# Shaping a minibinder against a TIGR02391 family protein

The target is a TIGR02391 family protein from Actinomycetes, possibly a single domain of it. Its site combines an exposed strand edge with helices bearing hydrophobic and arginine-rich patches, flanked by a loop near the N-terminus.

Target sequence: MTTVGPNHLTKRRPELFTLRQGQLDEVLTFVGLRVEDTGNVHRGPRSSTLDEASRNAASLRAELRRRDTHDEVLRYCTVELLKKNNFHASLEATKSVFERVRQISGLSADGAALIDAALSLGKSGTPVIAINGLVSHTDRDEQTGFANLIKGLAGMYRNPVAHDPRALRTVTDTQLLELATALSLIHRRLDVATVTRPPT

Starting binder, 75 residues: SVTYTVEEDKDGNITLTFSNLDEFPYMEGIKTVEVTFAPDGEVTYVPDTDNIKDEKDFLDELEGLVEAALVDLSQ

Predicted complex (target, then binder):
Amino acid sequence: MTTVGPNHLTKRRPELFTLRQGQLDEVLTFVGLRVEDTGNVHRGPRSSTLDEASRNAASLRAELRRRDTHDEVLRYCTVELLKKNNFHASLEATKSVFERVRQISGLSADGAALIDAALSLGKSGTPVIAINGLVSHTDRDEQTGFANLIKGLAGMYRNPVAHDPRALRTVTDTQLLELATALSLIHRRLDVATVTRPPT
Amino acid sequence: SVTYTVEEDKDGNITLTFSNLDEFPYMEGIKTVEVTFAPDGEVTYVPDTDNIKDEKDFLDELEGLVEAALVDLSQ
């Protein structure tokens, strides 16, 4: 037998948790340090109960995964943030697009200025970041539409959040899921985008 | 309420054992799951039954539960 317990009940899913191994190692190292602080006596099992907020955050994150939410969005929609405030998760997830555009383009701008500098066709007809081959008129319309989509989402979810008191604004689970889908679409186009010229 | 234990064995494997799962979405008929993290990064899980209606949905929920437990342990 190659496993402990009933063989048909033991499953292997290393790729499911691989991206989280660093987070797991950090937390379990912290827990282990507290246990071993007392001179090599191993602690017995630690037990706890997950409260309703933790359970609801876990389910919301599972739903994000079921919807094939992009990893860059998931990185900011952690159980920790979802347990406390969807508002912060939505804000950080929206900012992730701008951070990604900065990383790809090498530009240091922000907001609409960043998007225009990185994605506009400009006088040359060649953007810094191209999301397609820019061969047809339709390709060029798509490039412009992509830039406008990003700016539109910032106007809806980033700019109002920055101006409104946080205590007066809520983001429902449904609204977070809808935003995450739109942000995932954007990140997936960036995944296959090319840098066609250095920023100028 | 969902409960869990965490335990490290002599070989460095860390096991999270979740209980009271059967009222949780996508966990119908499953009362406990053990999730083991080996030192080499391998992850295995052992449910108390092999009757899982949709393994992907089950695993998505289990991933969320693991992350919630890690957040709780970091408190």

All structures and binding effects here are inferred by computation, not observed in experiments.

The binder's first strand pairs with target R46, S48 and L50, while its helix presents acidic side chains to target R61, R65 and R66. Each mutant is made from, and compared with, the best design so far, which I call the template. Swaps are always in the binder.

## F24L, G41A, D48F and E67W

With these four swaps, the binder is predicted to hold the target less firmly. In the template, F24 rests against target R55 and E67 forms a salt bridge with target R61, while G41 and D48 have no stable partners. Tryptophan cannot keep that bridge, but the mutant has no reliable docked position, so the cause remains open.

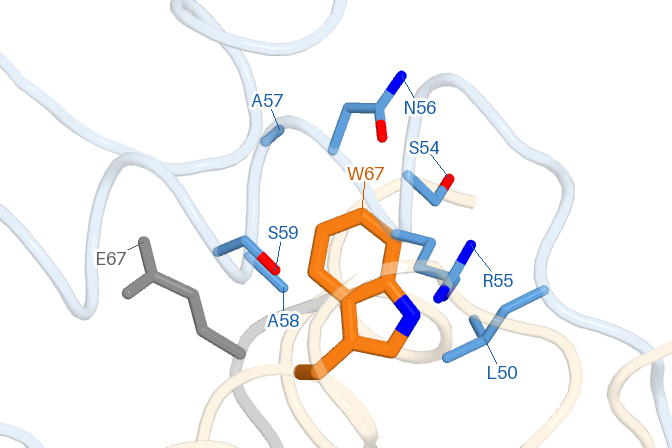
E67W overlaid on the template's pose near target S54, R55 and A58, with the old side chain gray, the new one orange and target residues blue. In every panel, a dashed line is a polar contact in that particular model; the text goes by what most predictions agree on, which may be fewer bonds.

## G64A

Predicted affinity is retained after G64A. The helical glycine only grazes target A58 and V79, whereas alanine sits against A58. There seems to be room for a methyl group but little reward for it, and the template stays.

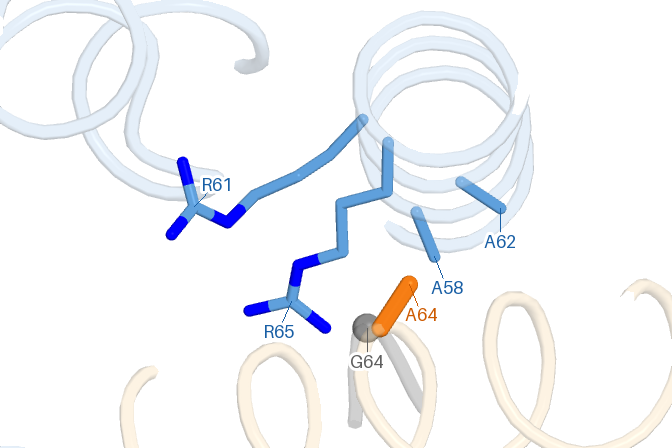
G64A with target A58, R61, A62 and R65.

## Y4D, E42Y, Y45A and E61W

For this mutant, computed binding strength shrinks, and no dependable complex emerges. Y4 normally pairs its backbone with target S48 and leans on target L50, while E61 bonds to target S59 and R66. Binder E42 and Y45 make little contact. Placing a charge beside leucine and removing one beside arginine both look costly, though neither is tested alone.

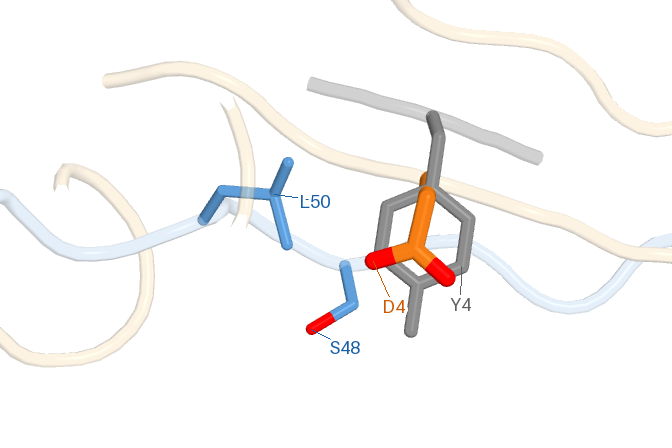
Y4D overlaid on the template's pose, with target S48 and L50.

## Y4L, Y26W, V43M and L65R

With this set, the modelled grip on the target is far weaker. The swaps alter Y4 on the pairing strand, Y26 against target R66, V43 against target F17, and L65 near target L50 and A58. Arginine seems ill suited to that last, nonpolar spot, but with the mutant's placement uncertain I cannot single it out.

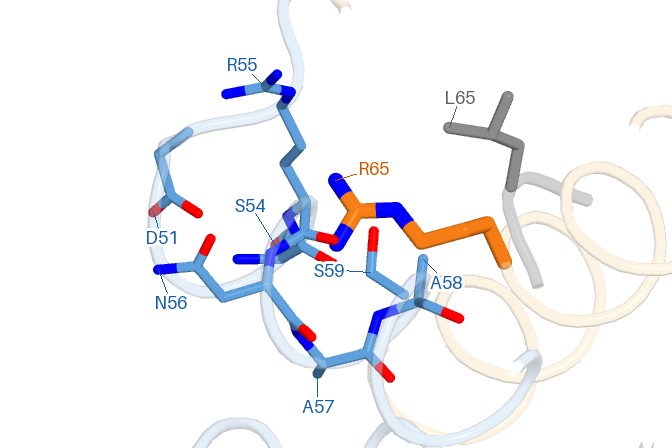
L65R overlaid on the template's pose, near target S54, R55 and A58.

## I14V

Computed affinity is about unchanged by I14V. Both side chains reach from the binder's second strand to target L28, so the extra carbon appears dispensable. Small contact shifts elsewhere bring no net benefit, and isoleucine stays.

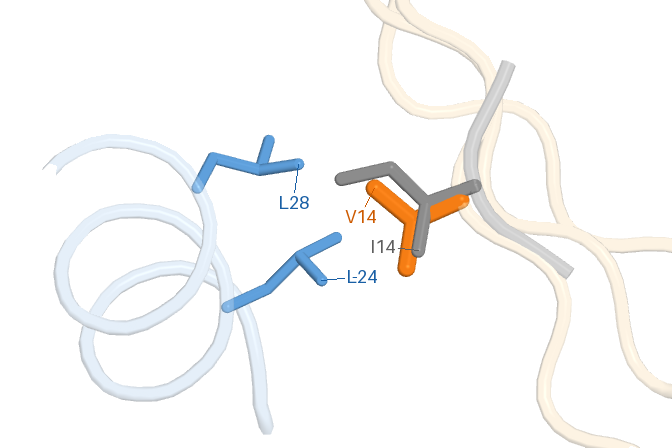
I14V with target L24 and L28.

## P25V

For the P25V mutant, predicted binding strength persists. Neither residue in this binder loop engages the target consistently. Binder V2 picks up target R55 and binder F37 picks up target L28, without displacing the template.

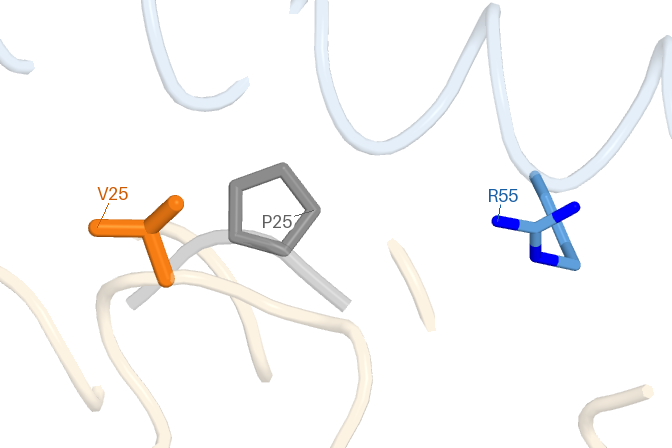
P25V with target R55.

## V43H

With V43H, the binder is expected to hold the target more firmly. Valine on the fourth strand touches target F17, and histidine keeps that contact while reaching target P14. Nearby, binder E42 gains a salt bridge to target R13, and binder Y45 a backbone hydrogen bond to target R12. The benefit may come from seating this whole strand better against the target's loop. This mutant becomes the template.

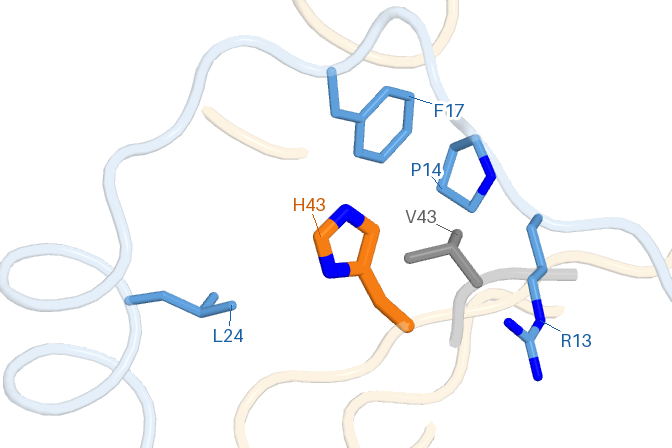
V43H with target R13, P14, F17 and L24.

## E61D

Predicted affinity improves greatly with E61D. Glutamate on the binder's helix hydrogen-bonds to target S59, touches target A62 and forms a salt bridge with target R66. Aspartate keeps only the bridge. Elsewhere, binder V2 gains target L50, E23 gains target R55, and F24 moves from target R55 to A58, while H43 loses target P14.

Perhaps the shorter acid holds the arginine while letting neighboring surfaces settle, although the contacts hardly explain so large a gain. D61 is carried forward.

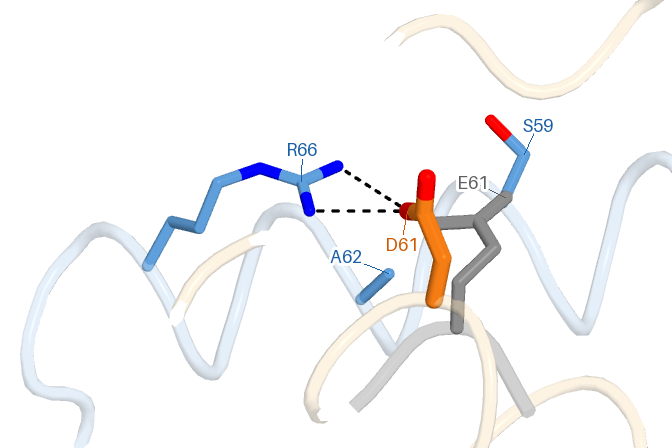
E61D with target S59, A62 and R66.

## L65F

For L65F, modelled binding strength falls sharply. Leucine just brushes target L50 and A58, and phenylalanine presses against both. However, binder E23 loses its salt bridge to target R55 and F24 loses target A58, which new bonds from binder D50 to target R12 do not offset. I suspect the ring wedges the neighboring binder loop away. Leucine stays.

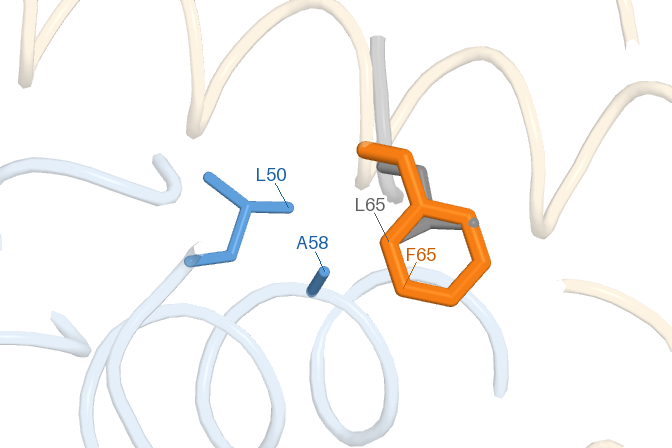
L65F with target L50 and A58.

## L73I

With L73I, the binder is predicted to hold the target just as firmly. Near the end of the binder's helix, leucine meets target V27, and isoleucine adds target F30. This hydrophobic patch seems to accept either shape, and the template is unchanged.

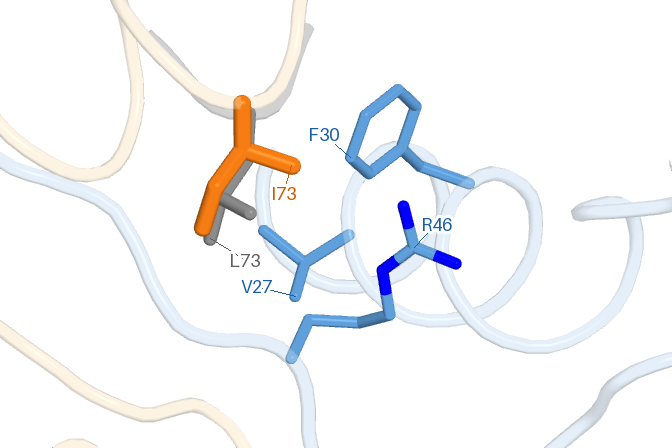
L73I with target V27, F30 and R46.

## Y45E, E55D, D61M and E63V

Expected affinity drops steeply for this combination, which yields no trustworthy docking. In the template, Y45 and E55 lack consistent partners, but D61 pairs with target R66, and E63 with target R61 and R65. Stripping both acids from an arginine-rich face is a plausible cause, though the other swaps may contribute.

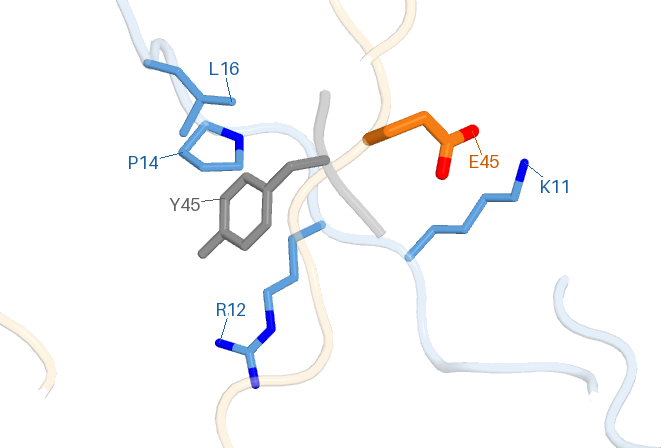
Y45E overlaid on the template's pose, with target K11, R12, P14 and L16.

## Y26K

For Y26K, predicted binding strength declines. Both side chains lie against target R66, but lysine puts a positive charge where a ring could stack with the arginine. Despite some gains elsewhere, binder E63 loses its bridge to target R61, and binder V2 and D72 lose target L50. Repulsion may be shifting the binder, and the swap is dropped.

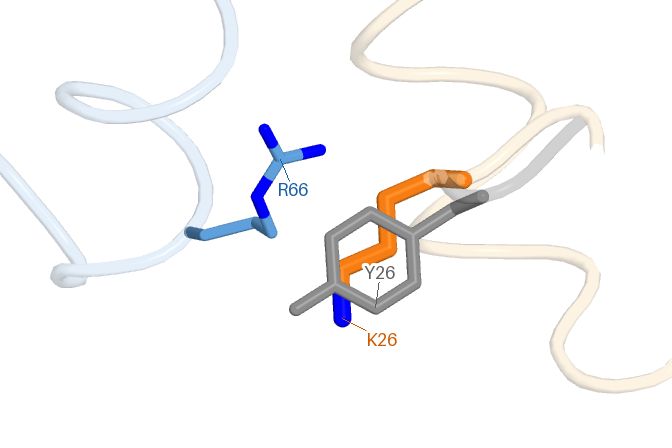
Y26K with target R66.

## T3R, Y26Q, D60Q and A68W

With these swaps, the computed hold on the target is much looser, and the binder's position is unresolved. In the template, T3 touches target T49, Y26 and D60 flank target R66, and A68 tucks against target L50 and S54. Tryptophan may be too large for that last space, but its effect cannot be separated from the rest.

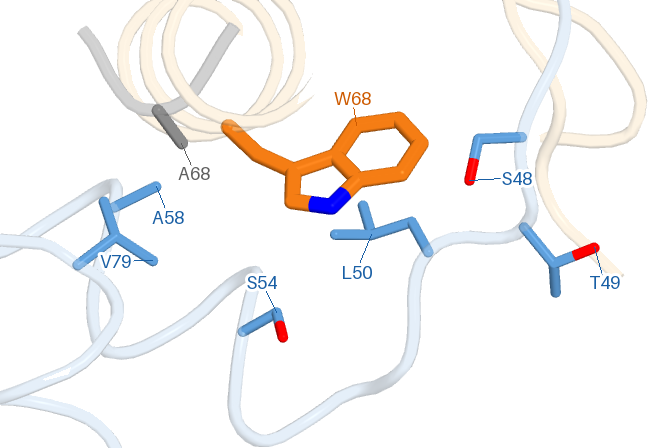
A68W with target S48, L50, S54, A58 and V79.

## Y4L, Y26F, D61N and D72L

Modelled affinity is greatly diminished in this mutant, again without a settled complex. Asparagine removes the charge that D61 offers target R66, and leucine cannot reproduce D72's side-chain hydrogen bond to target S48. The Y4 ring by target L50 also goes, while position 26 stays aromatic. The blame cannot be apportioned.

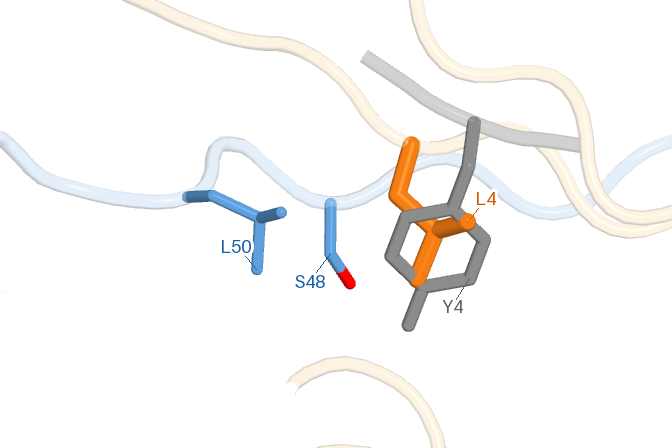
Y4L with target S48 and L50.

## S1Q, Y26F, H43I and D60Y

For this mutant, predicted binding strength grows. Q1, like serine, only skims the target. F26 keeps a ring against target R66, and I43 preserves the contact with target F17. Y60 retains aspartate's contacts with target A62, R65 and R66 and extends to target L16. Binder D57 also gains a salt bridge to target R66, although binder F37 loses target F17.

Tyrosine's longer reach is an attractive explanation, but the four swaps share the credit. All enter the template.

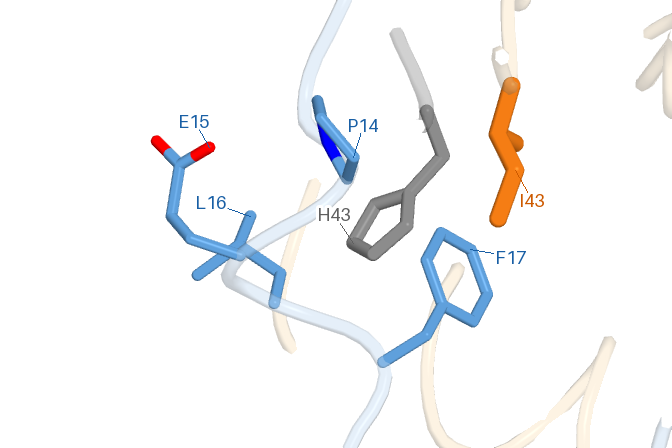
H43I with target P14, E15, L16 and F17.

## Y60F

With Y60F, the binder is predicted to hold the target far less firmly. Tyrosine lies among target L16, A62, R65 and R66, and removing just its hydroxyl leaves no credible docked arrangement. Since aspartate also supports a complex here, this partly charged pocket may need a polar group. No specific hydrogen bond from Y60 accounts for the loss, however. Tyrosine stays.

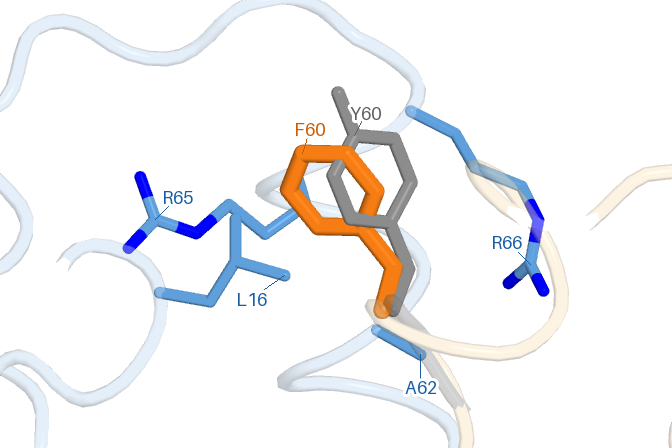
Y60F overlaid on the template's pose, with target L16, A62, R65 and R66.

## What the target asks of a binder

The best design carries S1Q, Y26F, V43I, D60Y and E61D. Its modelled interface is well defined, and its predicted binding is far stronger than at the start.

Final binder: QVTYTVEEDKDGNITLTFSNLDEFPFMEGIKTVEVTFAPDGEITYVPDTDNIKDEKDFLYDLEGLVEAALVDLSQ

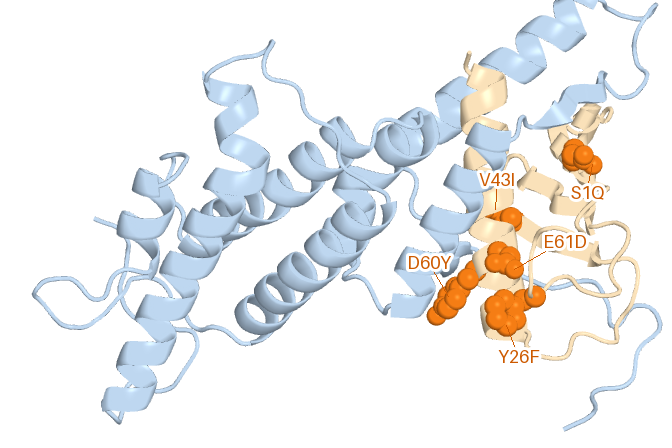
The final complex, with the target pale blue, the binder pale orange and side chains that differ from the start as orange spheres.

The predictions favor a binder that pairs V2, Y4 and V6 with the target's strand edge and lays its fourth strand along the target's N-terminal loop, with isoleucine or histidine at 43 against target F17. Aliphatic side chains at binder 14 and 73 suit the patch around target V27, L28 and V31, with some freedom of shape.

Around target R66, they favor a short acid at binder 61, an aromatic ring at 26 and tyrosine at 60. Binder E63 and E67 complement target R61 and R65, though neither is tested alone.

They argue against lysine at 26, phenylalanine at 60 or 65 and, more tentatively, against replacing the arginine-paired acids or enlarging A68. Extra contact alone is a poor guide, since this surface appears to reward matched charge and a fit that leaves neighboring contacts intact.